Interviewer: The target is a WYL domain-containing protein from Peribacillus, possibly just one domain of it: MSEYWQLEKCSFAFYTENLKVMRSINRSYSDRIRITAEYFKDGKLRRKQYRFGNAELRRIRGYIASE

The starting binder is a nanobody, numbered sequentially along its chain: QVQLVESGGGLVQAGDSLRLSCAASGRTSSLNNTAWFRQAPGKEREFVAAIDLDDGGEYYADSVRGRFTISKDNAKNTVNLRMNSLKSEDTAIYYCAAGRIPRFRDILNPRDYDYWGQGTQVTVSS

Structure prediction before any mutation:
């Protein structure tokens, strides 16, 4: 499951439980999509939260649509 | 009313470890999250770590992942932050915070936490 929301002008949060999405973001090496928090349950990474700006909005919406 | 009291701050050397504790008292039954935030001079208060009291899941800011561990001590009714491999950039006032945070909300936002301790100073010298 993935979702985004606006924090302030030109600043958004993106949350995902989808490991494929996490790997895609990592492979992009984009400085524009930054990890802000990681969630662990039973010692396993289950979720990441990111921050991103307007320039990445289309990409983030694409990740959500492909789920 | 809920009161939060932090303890365990102090002056340490880079590379050292330190353990912070947050004791909660009062009517805590509506709370589902306890978190640590920190604030360095001239900076905004930033999220460090949180624990979900319902499912035991642990959240970490990327800057502290692998170095800090949050845990709940049920015997003492405390939430603890163990800080390993401390760096000078970890120097800050550390605040315990608690609230009722809906699932899939921004756990990093201080505005979503209803109760705050007075803070404990952590200073890391080189």
């Amino acid at each position: 499951m993935s979702e985004y929301w606006q924090l302030e002008k030109c600043s958004f949060a993106f949350y995902t439980e989808n490991l494929k999405v996490m790997r895609s973001i990592n492979r992009s090496y984009s400085d524009r999509i930054r990890i802000t928090a990681e969630y662990f349950k039973d010692g396993k990474l289950r979720r990441k939260q990111y921050r991103f700006g307007n320039a990445e909005l289309r990409r983030i919406r694409g990740y959500i649509a492909s789920e | 009313q809920v009161q939060l009291v932090e303890s365990g701050g102090g002056l340490v050397q880079a590379g050292d470890s330190l353990r912070l504790s947050c004791a909660a008292s009062g009517r805590t039954s509506s709370l589902n999250n306890t978190a640590w935030f920190r604030q360095a001079p001239g900076k905004e208060r930033e999220f460090v770590a949180a624990i979900d009291l319902d499912d035991g899941g642990e959240y970490y800011a990327d800057s502290v992942r692998g170095r800090f561990t949050i845990s709940k001590d049920n015997a003492k009714n405390t939430v603890n932050l163990r800080m390993n491999s401390l760096k000078s950039e970890d120097t800050a006032i550390y605040y315990c915070a608690a609230g009722r945070i809906p699932r899939f909300r921004d756990i990093l936002n201080p505005r979503d936490y209803d109760y705050w301790g007075q803070g404990t100073q952590v200073t890391v010298s080189s």

Where is the site?

Designer: On the target's strands, at E3, W5, Y15, I35 through K41, R46, R47 and Q49. All the higher-numbered positions we edit are the binder's. Every structure and binding effect here is computed, and none is measured. The starting design has no reliable placement on the target.

Interviewer: Is it true that G57Y+L108Y, in CDR2 and CDR3 respectively, would leave binding unaffected?

Designer: No, predicted binding drops. The mutant also lacks a reliable placement, so contacts can't explain why.

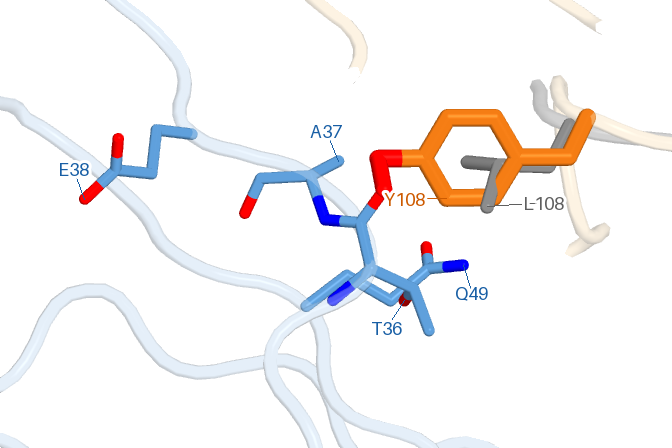
L108Y near target T36, A37, E38 and Q49, with old side chains gray, new ones orange and target residues blue. Throughout, dashed lines are the polar contacts of just the one model drawn; some don't hold up in repeat predictions, and the text doesn't count them.

Interviewer: Does F104L+L108Y, both in CDR3 and without known contacts, push affinity up or down?

Designer: Down, by prediction. The pose remains uncertain, and neither edit can be singled out.

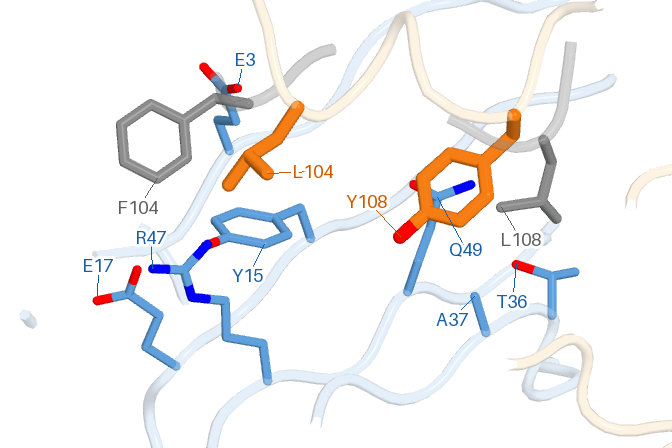
F104L+L108Y with target residues including Y15, A37 and R47.

Interviewer: What happens with G57W+Y59G, at two CDR2 positions with no established contacts?

Designer: Binding is predicted to rise, and this becomes the running best. A defined pose appears, with W57 against target Y39, F40, K41, R46 and R47, and G59 grazing E38 and Y39. Tryptophan suits aromatic neighbors and the long stems of lysine and arginine, while glycine may make room. The credit is shared.

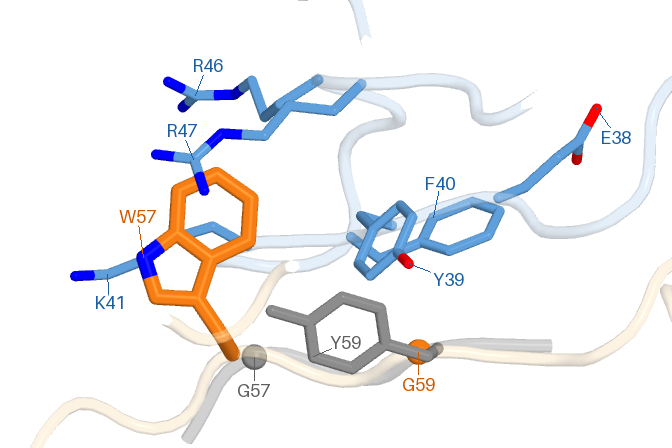
G57W+Y59G with target E38 through K41, R46 and R47.

Interviewer: In that design, CDR3's R105 forms a salt bridge with target E3 and rests on W5 and Y15. Would R105S leave binding unaffected?

Designer: No, expected binding falls. Serine keeps no steady contact, probably because it lacks both charge and reach.

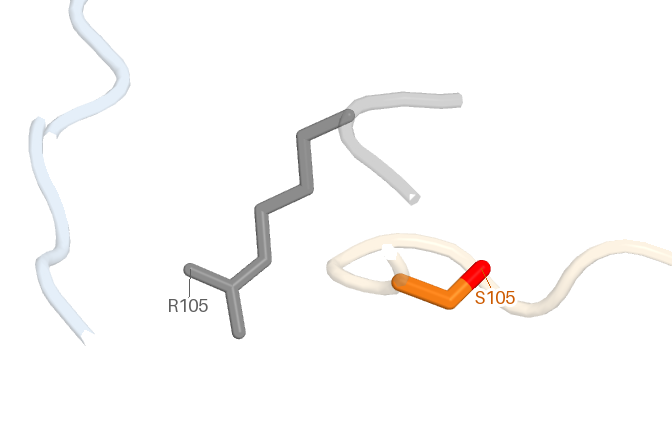
R105S, with the old binder laid onto the new pose and no target residue close enough to draw.

Interviewer: F104 lies against target Y39. Which way does F104Y push affinity?

Designer: Down, in the model, and the pose becomes uncertain. The added hydroxyl may be hard to accommodate.

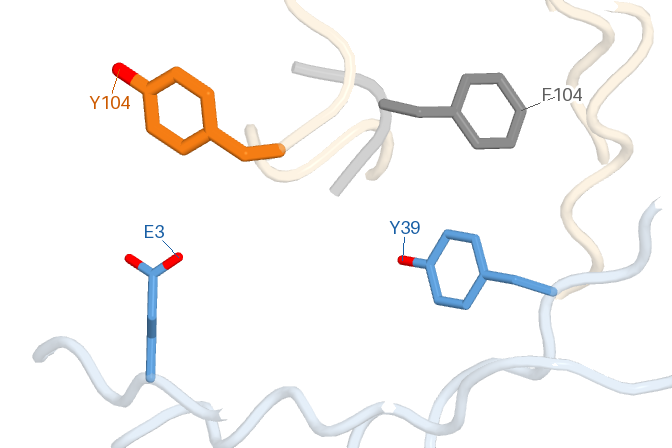
F104Y laid onto the earlier design's pose, with target E3 and Y39.

Interviewer: CDR2's E58 shares a backbone hydrogen bond with target F40, and CDR3's R103 forms a salt bridge with E3. What happens with E58W+R103N?

Designer: Binding likely goes down, with no dependable pose predicted. Added bulk or lost charge could be responsible.

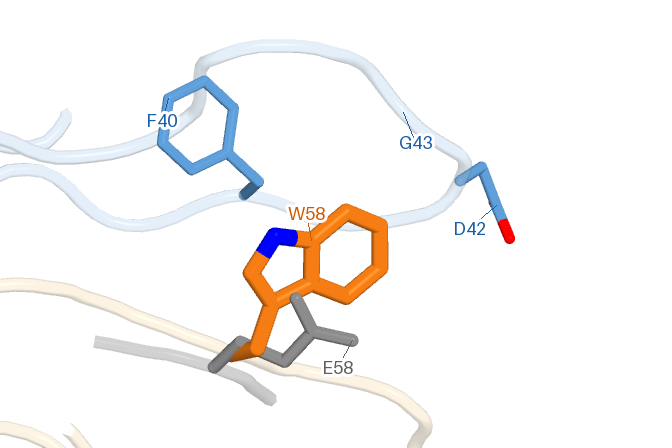
E58W with target F40, D42 and G43.

Interviewer: L108 sits against target A37. Is it true that L108H would make no difference?

Designer: No, predicted binding weakens and the placement becomes unclear. A polar ring may be a poor partner for alanine's methyl group.

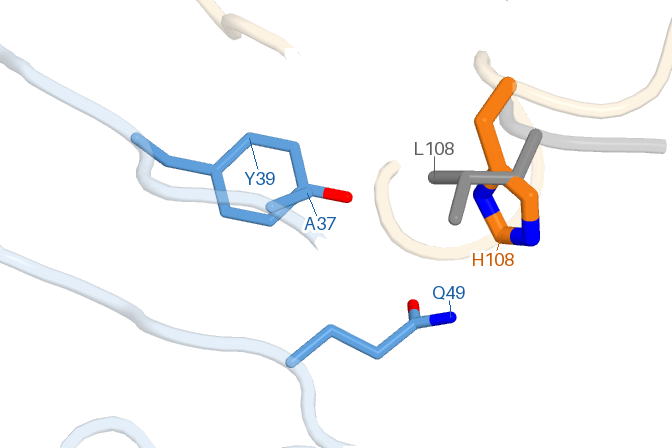
L108H with target A37, Y39 and Q49.

Interviewer: And does L108F, at that same A37 contact, move affinity up or down?

Designer: Far down, by prediction, again without a settled pose. Phenylalanine is hydrophobic too, so shape presumably matters.

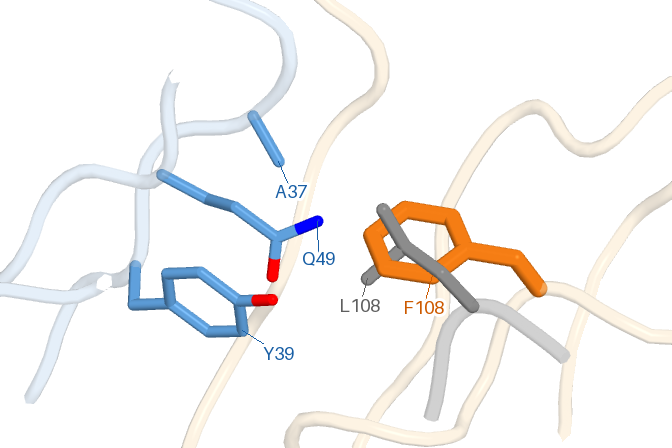
L108F with target A37, Y39 and Q49.

Interviewer: What happens when L108S puts a small residue there?

Designer: Expected binding falls sharply, and the pose is unresolved. With both rings and serine faring worse, I infer that leucine's branched, nonpolar shape suits this spot.

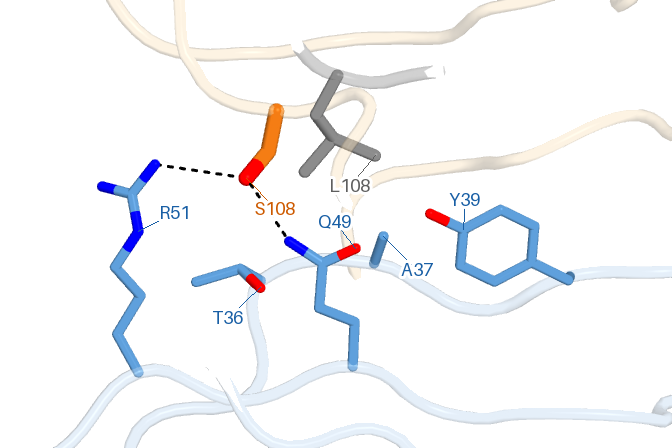
L108S with target residues including A37, Y39 and Q49.

Interviewer: CDR2's D55 makes a backbone hydrogen bond to target K41. Would D55P leave binding unaffected?

Designer: No, a large drop is predicted, with no trustworthy pose. Proline restricts the backbone and lacks an amide hydrogen, either of which could disturb this contact.

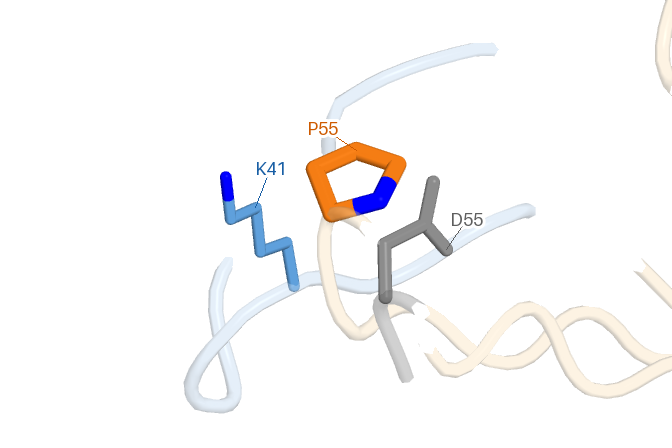
D55P with target K41.

Interviewer: W57 covers the target's patch around Y39 and R47, while G59 skims E38 and Y39. I'd welcome your opinion on W57S+G59Y.

Designer: Predicted affinity goes far down, and the defined pose disappears. This undoes both earlier CDR2 changes, removing a broad ring and restoring bulk at 59, so it cannot separate their roles.

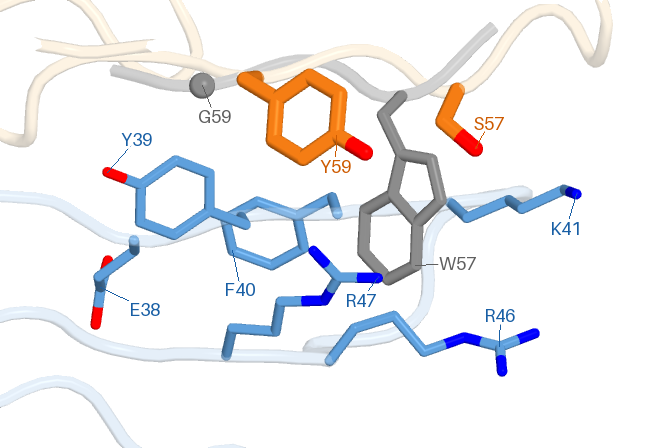
W57S+G59Y with target E38 through K41, R46 and R47.

Interviewer: What happens with E58D, at the backbone link to target F40?

Designer: Predicted binding stays about the same. D58 keeps that bond, which plausibly tolerates a shorter side chain. Binder D62 also no longer sits near the like-charged target E38, without evident benefit. The running best keeps E58.

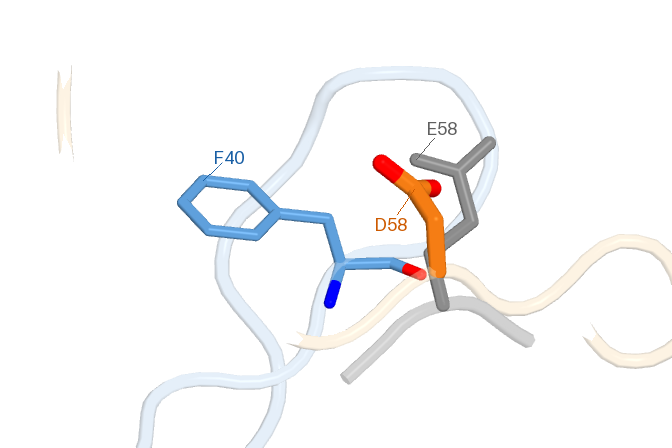
E58D with target F40.

Interviewer: Given how lightly G59 touches target E38 and Y39, is G59D neutral?

Designer: No, modelled binding drops steeply and the pose becomes uncertain. Aspartate may crowd the strand, repel E38 or limit backbone freedom. Evidently a residue with little contact can still matter.

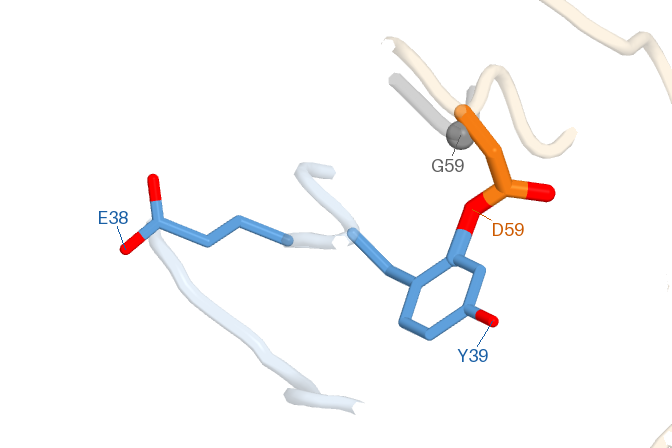
G59D with target E38 and Y39.

Interviewer: E58S+G59F alters both positions facing target E38 through F40. Up or down?

Designer: Far down, in the prediction, with no clear placement. That fits a need for space at 59, though the serine could contribute.

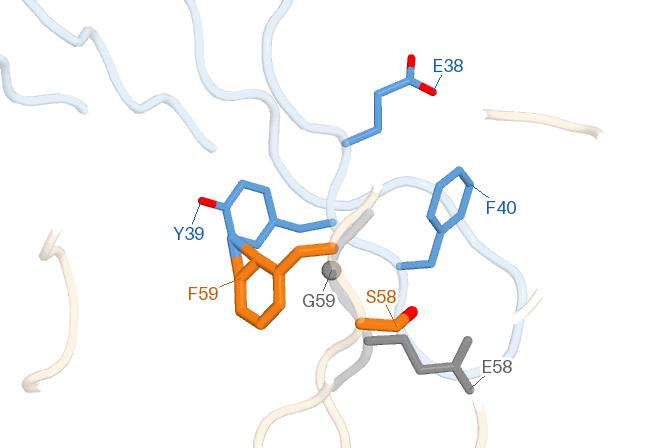
E58S+G59F with target E38, Y39 and F40.

Interviewer: CDR3's D112 has no lasting target contact. What happens with D112E?

Designer: Predicted binding goes up, and the edit joins the running best. E112 has no lasting contact either, so the interface doesn't explain the gain.

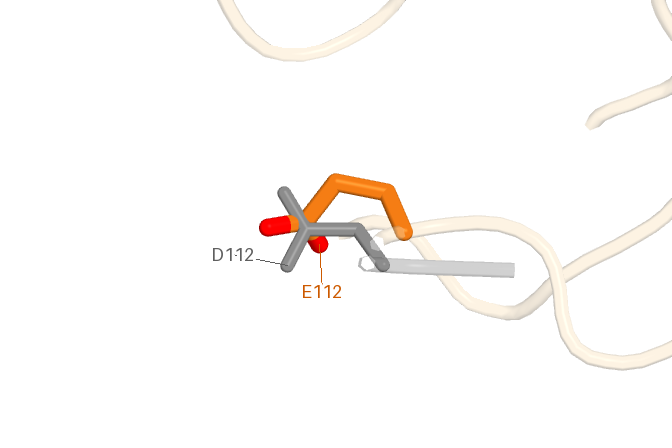
D112E, with no target residue close enough to draw.

Interviewer: Back at the backbone bond to target K41, would D55T leave binding unaffected?

Designer: Yes, essentially, in the model, and D55 stays. Threonine preserves the bond, suggesting that backbone geometry matters more than charge here. Elsewhere, binder R65 gains contact with target F40, and F104 with Y15 and R47. R103 loses its salt bridge to E3, and R105 its packing against E3 and Y15.

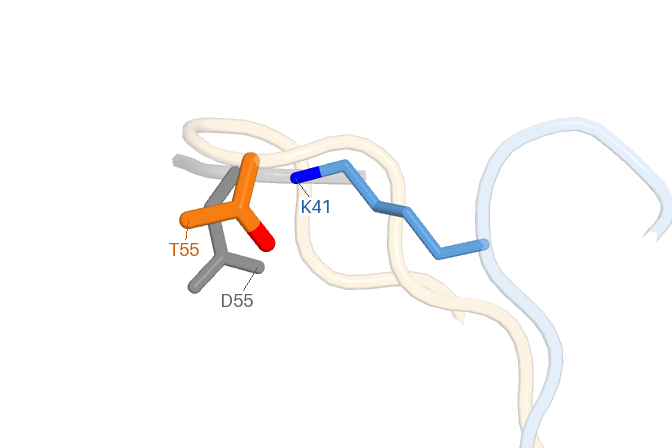
D55T with target K41.

Interviewer: In the running best, F104 still leans on target Y39. Does F104P push affinity up or down?

Designer: Far up, by prediction, so it is carried forward. P104 nestles against target Y15 and R47 and makes a backbone hydrogen bond to Y39. Binder R105 gains a backbone bond to target Q49, although R103 loses its bridge to E3. Proline's compact ring may fit better than an aromatic one and hold the loop in a useful shape.

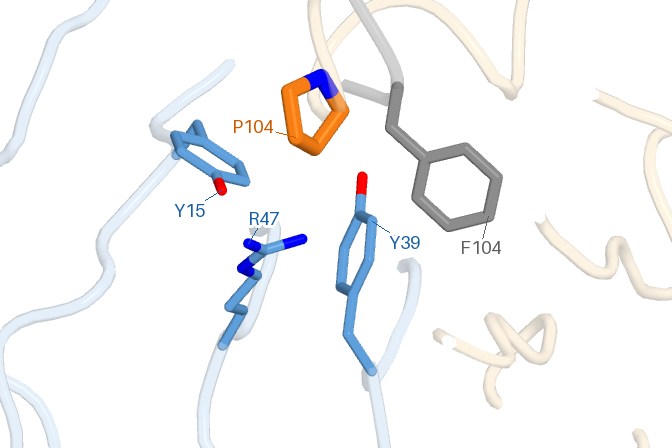
F104P with target Y15, Y39 and R47.

Interviewer: R105 now touches target E3, W5 and Y15, with a salt bridge to E3 and that bond to Q49. What happens with R105A?

Designer: Binding is predicted to go down. Alanine keeps the W5, Y15 and Q49 contacts but loses E3, and binder R103 resumes its bridge without making up the difference. As with serine, arginine's length and charge seem to be missed.

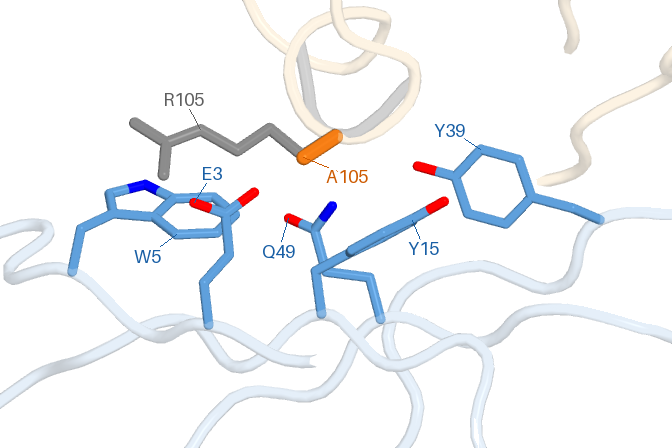
R105A with target E3, W5, Y15, Y39 and Q49.

Interviewer: Which design is best overall?

Designer: G57W+Y59G+F104P+D112E, which has a confident modelled interface and is predicted to bind far better than the start: QVQLVESGGGLVQAGDSLRLSCAASGRTSSLNNTAWFRQAPGKEREFVAAIDLDDGWEGYADSVRGRFTISKDNAKNTVNLRMNSLKSEDTAIYYCAAGRIPRPRDILNPREYDYWGQGTQVTVSS

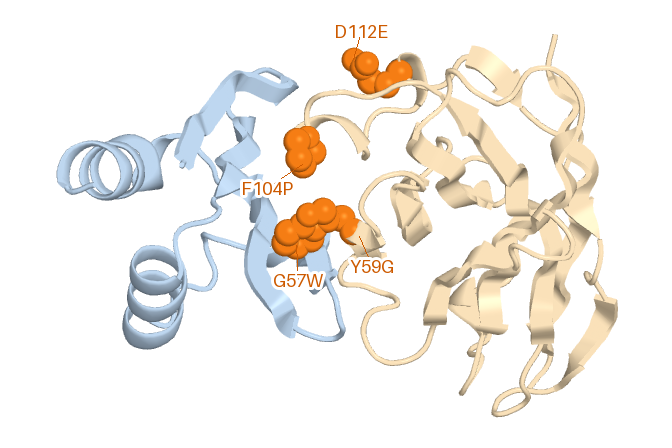
The final complex, with the target pale blue, the binder pale orange and side chains changed from the start as orange spheres.

Interviewer: So what does this target want from a binder?

Designer: The predictions favor backbone pairing along its strand: binder D55 with target K41, E58 with F40, and framework residues Y60 with E38 and D62 with T36. Framework R65 adds a salt bridge to target E38. These framework positions are untested by edits.

In CDR2, they favor a broad aromatic at 57, over the target's Y39 to K41, R46 and R47, together with glycine at 59. Position 55 tolerates threonine, and 58 aspartate. In CDR3, they favor proline at 104 against target Y15 and R47, arginine at 105 reaching E3, W5 and Y15, and leucine at 108 on A37. Binder I107, also untested, rests on target Y39, and glutamate at 112 helps for unclear reasons.

They argue against proline at 55, bulk or negative charge at 59, tyrosine at 104, short side chains at 105, and rings or serine at 108.